Substitutions in a nanobody against an MmcQ/YjbR family protein

The nanobody covers a largely helical surface of a bacterial MmcQ/YjbR family DNA-binding protein, where leucine and phenylalanine side chains lie among many acidic residues and a few basic ones. All structures and outcomes here are computed predictions, with no affinity measurements behind them.

Target sequence: MLGFLCSLEKVGSSKSLIHPTMPKKVDQLARVRKICFSLPEVTEVGAWGAPTFRIRSKMFAMYREDHHGDGRLGLWLKSTFDQQEALLEFDPIRFFKPAYVGPRGWIGLHLDKNSDEEVSFHVKEAYKLIAPRKLLEKFNI

Starting nanobody: QVQLVETGGGLVQPGGSLRLSCTASGFISDIGIGTWYRQAPGKQRELVAVILSVYDRKNYTDSVRGRFTISRDNTKNMVYLQMNSLKPEDTAVYYCNVNGADSWGQGTQVTVSS

Modelled complex:
Amino acid sequence: MLGFLCSLEKVGSSKSLIHPTMPKKVDQLARVRKICFSLPEVTEVGAWGAPTFRIRSKMFAMYREDHHGDGRLGLWLKSTFDQQEALLEFDPIRFFKPAYVGPRGWIGLHLDKNSDEEVSFHVKEAYKLIAPRKLLEKFNI
Amino acid sequence: QVQLVETGGGLVQPGGSLRLSCTASGFISDIGIGTWYRQAPGKQRELVAVILSVYDRKNYTDSVRGRFTISRDNTKNMVYLQMNSLKPEDTAVYYCNVNGADSWGQGTQVTVSS
């Protein structure tokens, strides 16, 4: 039983020629955690019933089901109004305006419609909006 | 602080071409999102074109689709807008942005007139 990503992980074990694959439910939260924790000083804090990701107590990401009740999983990311406008206009298949924080310039990203590279880019951009400039320079981000 | 400088505007006749350049400098790692906007006198700024660095995905407002091409060169931190088949309604000041920066350049004037 189980899978993939190369898992990357411990491995071993068992399986089978994985394939990458069948609709095993991708663990989107594990995927998001791996991406967020690749950045310096990120912490995870539960808030509003959802995992949030922060740098020095400031939130840049929230892992959340889409508020439309359709079961889609989304990652809400700090952004700017100009970037929000461009992404929503340009690519509404992959991006949406999240509830509550959307009026403050955040974007929503459909996790099942974005590759790891796309998610990583947008997470890094959100992080860069709140991280101290000296930290960004130190890690060449 | 990102600093943006737009160049390449000018006066051209209808049907002519111009190539705009956007130079980004200051604190910037890579251009992940490049955008061009324009603003005609008395009008609101409008989105013209966007390029996303992942897979170089491009999109355009309908009035320029097929005539304008956005591109980028991350080795020089530049974004470009190739404008062909220019029309009088393309007359505007053109502004770029990179990565959603809160700063703006002075823009570059494009005037299409006989």

Residues are numbered sequentially along each chain, not by an antibody scheme. Each variant is made from, and compared with, the template, meaning the best design so far.

The first variant changes glycine 32 to arginine and isoleucine 33 to valine in CDR1, and leucine 52 to aspartate in CDR2. The combination is predicted to be severely damaging. In the template, Gly32 grazes target Phe121, Ile33 rests against target Gln83, Leu87 and Phe121, and Leu52 also meets that leucine. The variant cannot be placed reliably on the target. New charges may suit this hydrophobic patch poorly, but no single substitution can be blamed.

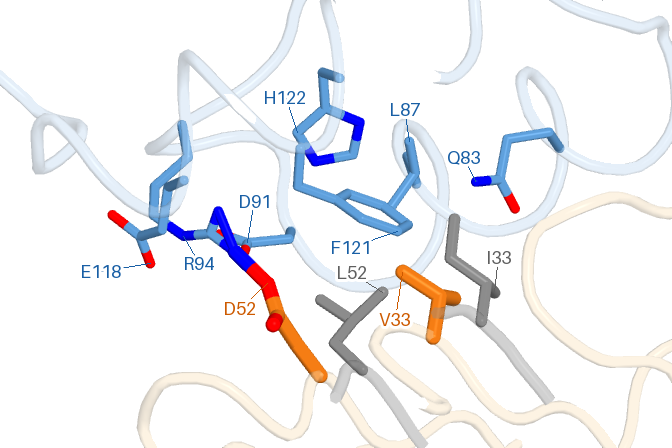
Isoleucine 33 to valine and leucine 52 to aspartate, with old side chains gray, new ones orange, and target residues, including Leu87 and Phe121, blue. Throughout, dashed lines are the polar contacts of just the one model drawn; a bond that most other predictions lack is treated as absent in the text.

Changing glycine 32 to asparagine alone is predicted to be damaging. Where glycine lightly touched target Phe121, asparagine leaves the binding arrangement uncertain. There may be little room for a side chain, or the loop may need a backbone shape that favors glycine.

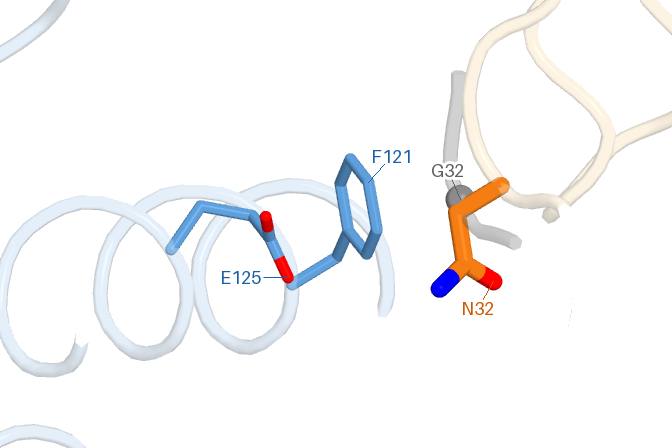
Glycine 32 to asparagine, beside target Phe121 and Glu125.

Serine 29 to alanine, in CDR1, is predicted to be tolerated. Removing the hydroxyl removes a hydrogen bond to target Lys128, and alanine only brushes target Ile141. That bond apparently contributes little. With no gain, the template stays.

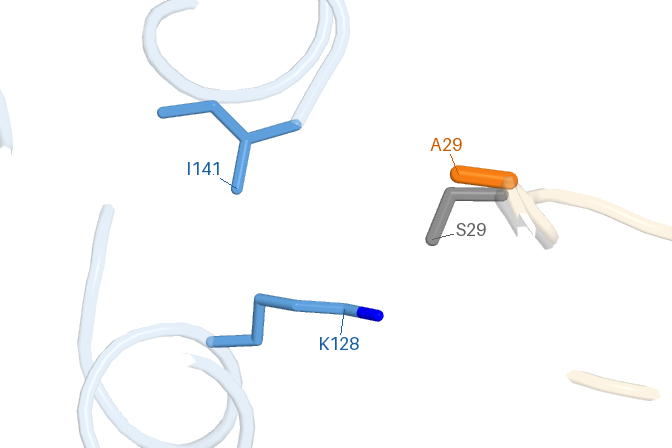
Serine 29 to alanine, with target Lys128 and Ile141.

In CDR2, valine 54 to lysine is predicted to be neutral. Valine lies against target Glu117 and Glu118, whereas lysine keeps only the Glu117 contact, and binder Ser29 loses its bond to target Lys128. No salt bridge appears: placing a positive charge near acidic residues does not ensure that they pair.

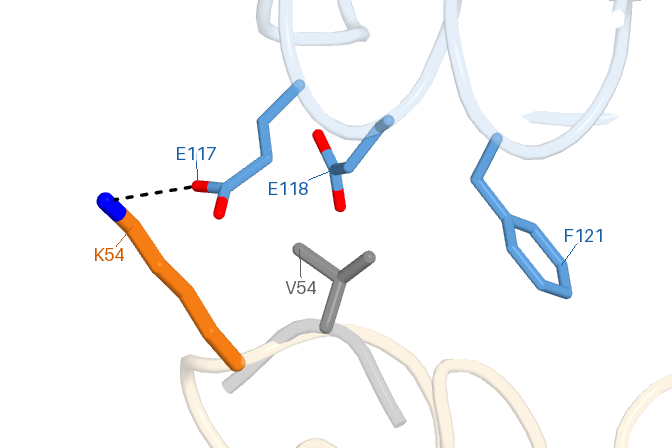
Valine 54 to lysine, near target Glu117, Glu118 and Phe121.

For serine 29 to tryptophan, the predicted effect is damaging. The hydrogen bond to target Lys128 gives way to packing against the same residue. Since alanine loses that bond without penalty, the bulky ring is the likelier cause.

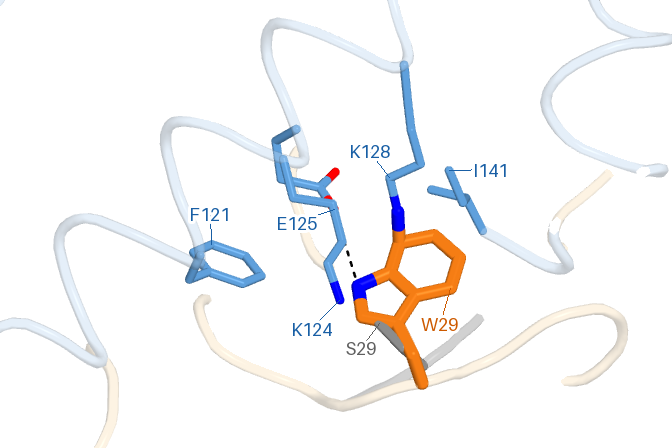
Serine 29 to tryptophan near target Lys124, Lys128 and Ile141, with the old binder overlaid on the new pose.

Reversing a CDR2 charge, arginine 57 to aspartate, is predicted to be damaging. Arginine forms a salt bridge with target Glu118 while sitting near the like-charged target Arg94. Aspartate pairs with Arg94 instead, but lies close to target Asp91 and Glu118. Repulsion from these acids probably outweighs the new bridge.

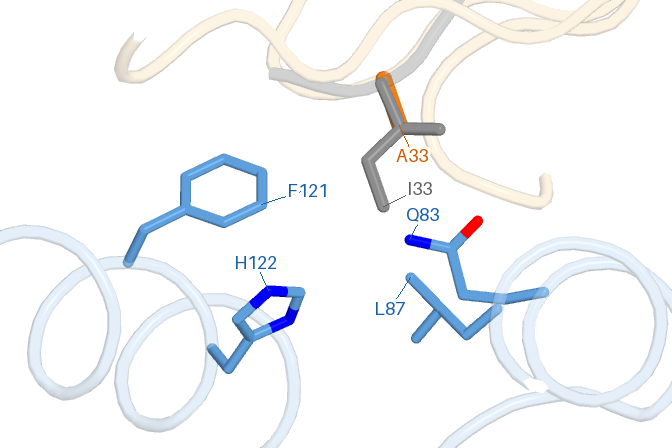
Arginine 57 to aspartate, with target Phe90, Arg94 and Glu118.

Isoleucine 33 to alanine is predicted to be strongly damaging. The branched side chain that touched target Gln83, Leu87 and Phe121 shrinks to a methyl group, and no dependable complex emerges. This suggests that hydrophobic bulk here anchors CDR1.

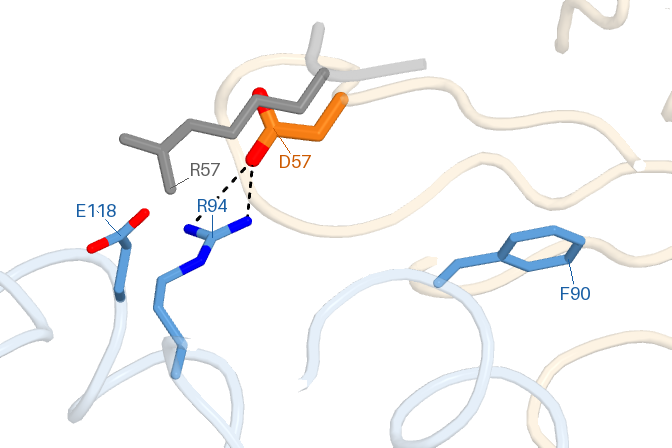
Isoleucine 33 to alanine, among target Gln83, Leu87 and Phe121.

With glycine 32 to leucine, the prediction is severely damaging. Leucine might seem a good partner for target Phe121, which glycine hardly reaches, yet the nanobody loses any well-defined placement. Hydrophobicity apparently cannot make up for a poor fit.

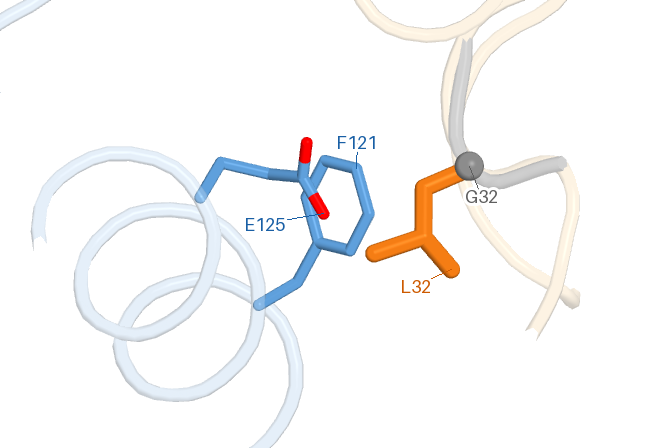
Glycine 32 to leucine near target Phe121 and Glu125, with the variant overlaid on the earlier pose.

The next variant combines phenylalanine 27 to leucine in CDR1, isoleucine 33 to valine and arginine 57 to phenylalanine, and is predicted to be highly damaging. It alters Phe27's packing surface for target Leu136 and Glu137, shortens Ile33 and removes the charge that paired with target Glu118. The new contacts are too uncertain to read. Valine 33 also occurs in the first variant, but is never tested alone.

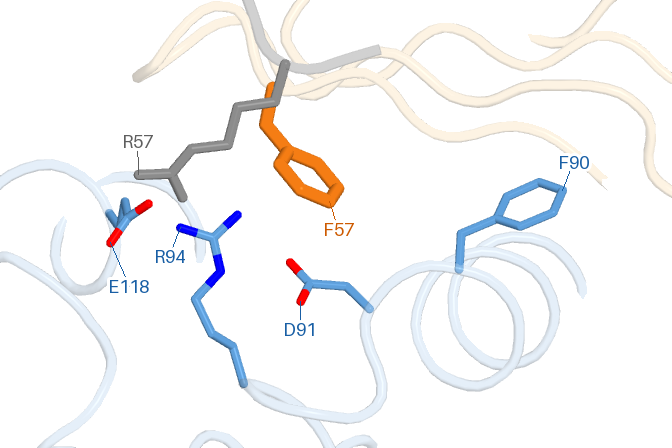
Arginine 57 to phenylalanine, with target Phe90, Asp91, Arg94 and Glu118.

Glycine 32 to tyrosine is predicted to be very damaging. An aromatic ring could in principle turn the faint contact with target Phe121 into stacking, but the model finds no convincing bound arrangement, again suggesting crowding or loop strain.

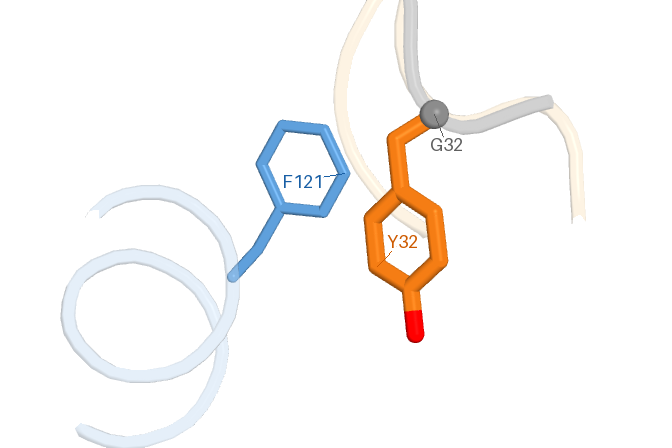
Glycine 32 to tyrosine beside target Phe121, with the variant overlaid on the earlier pose.

Phenylalanine 27 to lysine is predicted to be tolerated, without benefit. Packing against target Leu136 and Glu137 disappears, and lysine sits near the positive target Arg133. These contacts do not explain the lack of a penalty; the position may simply matter little.

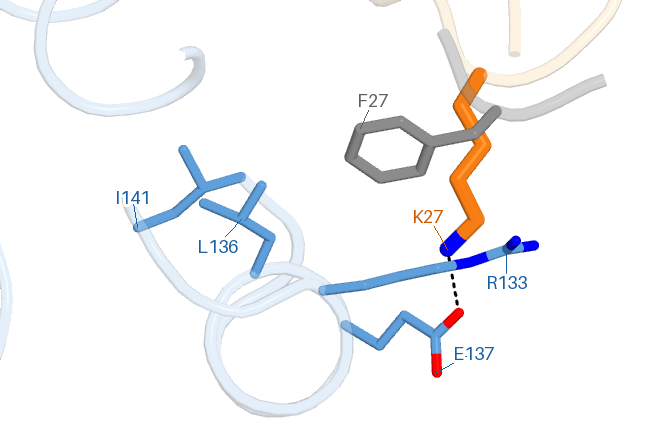
Phenylalanine 27 to lysine, near target Arg133, Leu136 and Glu137.

Changing glycine 32 to isoleucine is predicted to be severely damaging. The light touch on target Phe121 gives way to an unresolved complex. Polar, aliphatic and aromatic replacements all fare badly, pointing to a need for glycine's small size or backbone freedom. The starting design remains the template.

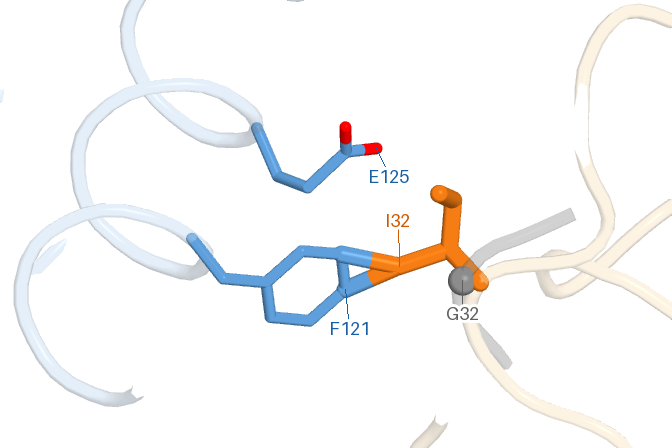
Glycine 32 to isoleucine, with target Phe121 and Glu125.

Lysine 58 to threonine, in CDR2, is predicted to be strongly advantageous, and this variant becomes the template. Neither residue keeps a steady contact with the target, but the interface shifts elsewhere. Binder Tyr37 gains a hydrogen bond to the backbone of target Asp82, and binder Tyr55 settles against target Arg94 and Phe95. Meanwhile, the binder loses Ile33's packing with target Leu87, Arg57's salt bridge to target Glu118 and Gly100's backbone bond to target Thr80. The benefit is presumably indirect, perhaps because beta-branched threonine favors an extended backbone that repositions its neighbors.

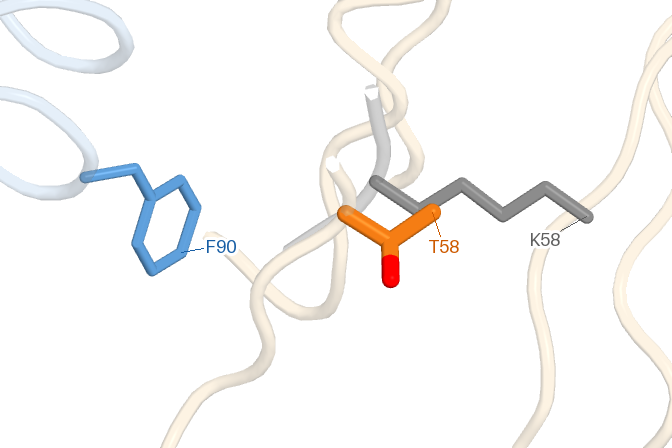
Lysine 58 to threonine, with target Phe90.

In CDR3, glycine 100 to asparagine is predicted to be advantageous and is carried forward. Glycine only skims target Thr80 and Gln83. Asparagine hydrogen-bonds to target Ser79, bonds through its backbone to target Glu125, and lies against that glutamate and target Leu129. This site seems to have both room and polar partners for an amide.

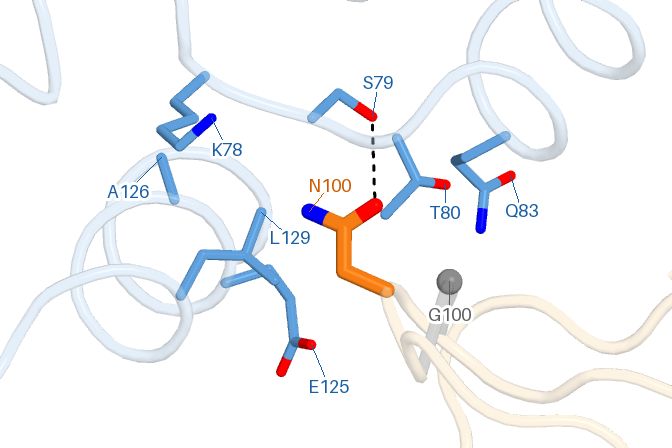
Glycine 100 to asparagine, among target Ser79, Thr80, Gln83, Glu125 and Leu129.

Serine 53 to glycine, in CDR2, is predicted to be tolerated and leaves the template unchanged. Neither residue engages the target consistently, so the hydroxyl appears dispensable.

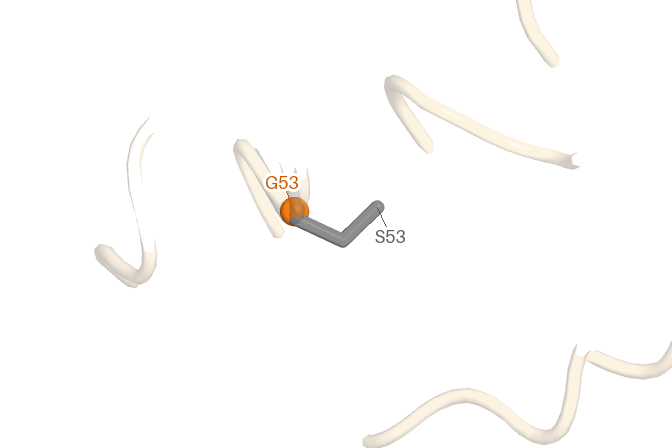
Serine 53 to glycine, with no target residue close enough to draw.

Together, serine 29 to lysine, valine 50 to isoleucine and asparagine 99 to serine, one in each CDR, are predicted to be advantageous, and all enter the template. Lys29 trades the bond to target Lys128 for packing against target Asn140 and Ile141. Ile50 keeps valine's contact with target Phe90 and, being longer, also reaches target Ala86. Ser99 retains a backbone bond to target Gln83 and replaces packing against target Phe121 and Glu125 with a hydrogen bond to that glutamate.

Nearby, binder Leu52 shifts from target Asp91 to Phe121, binder Val54 gains contact with target Glu117, and binder Tyr55 leaves target Arg94 and Phe95 to hydrogen-bond with target Ser115. Fuller hydrophobic packing and better polar pairing may both help, but the credit cannot be divided among the substitutions.

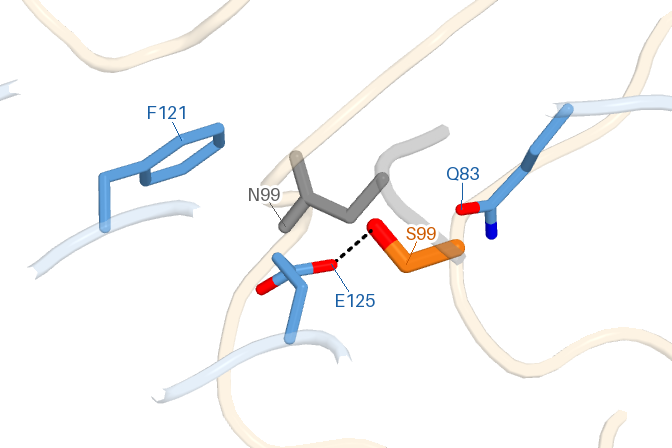
Asparagine 99 to serine, with target Gln83, Phe121 and Glu125.

Lysine 29 to asparagine is predicted to be neutral and is not kept. Asparagine preserves the contacts with target Asn140 and Ile141 and adds a hydrogen bond to the Asn140 backbone. A bond at the end of the target chain may gain little over bonding to water.

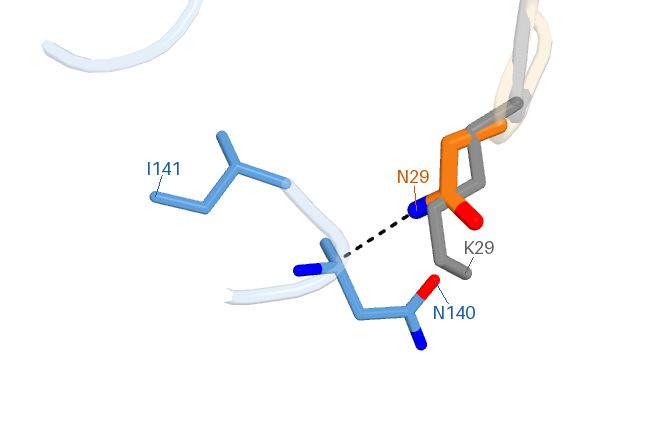
Lysine 29 to asparagine, beside target Asn140 and Ile141.

The best design carries serine 29 to lysine, valine 50 to isoleucine, lysine 58 to threonine, asparagine 99 to serine and glycine 100 to asparagine. It is predicted to be far better than the start, with a confidently modelled interface.

Final nanobody: QVQLVETGGGLVQPGGSLRLSCTASGFIKDIGIGTWYRQAPGKQRELVAIILSVYDRTNYTDSVRGRFTISRDNTKNMVYLQMNSLKPEDTAVYYCNVSNADSWGQGTQVTVSS

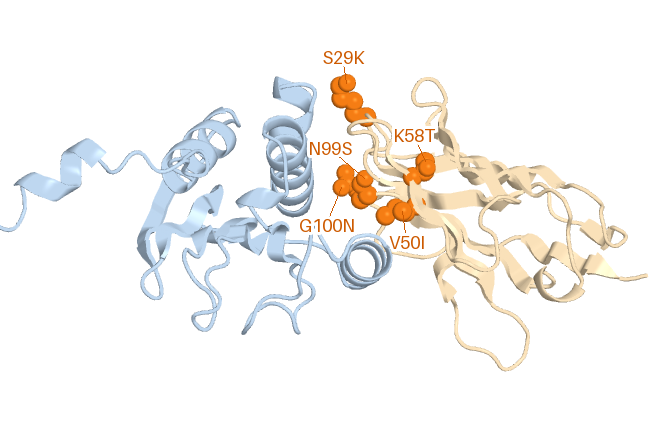
The final complex, with the target pale blue, the binder pale orange and the side chains that differ from the start as orange spheres.

Against this target, the predictions favor a hydrophobic center, with binder Ile33, Leu47, Ile50, Leu52 and Val54 covering target Ala86, Leu87, Phe90 and Phe121. Around it they favor hydrogen-bonding side chains: binder Tyr37 and Asn97 for target Asp82, Tyr55 for target Ser115 and Glu117, Asn59 for the backbone of target Phe90, and Ser99 for target Glu125. Binder Arg57 again pairs with target Glu118 in the final model. Several of these positions are never varied, so their roles rest on modelled contacts alone.

The predictions also favor threonine at binder position 58 and asparagine at 100, although neither is among the final model's main contacts. Positions 27, 29, 53 and 54 accept some change. The things to avoid are replacing Gly32, cutting Ile33 down to alanine, placing aspartate at 57 among the target's acids, and putting a ring as large as tryptophan's at 29.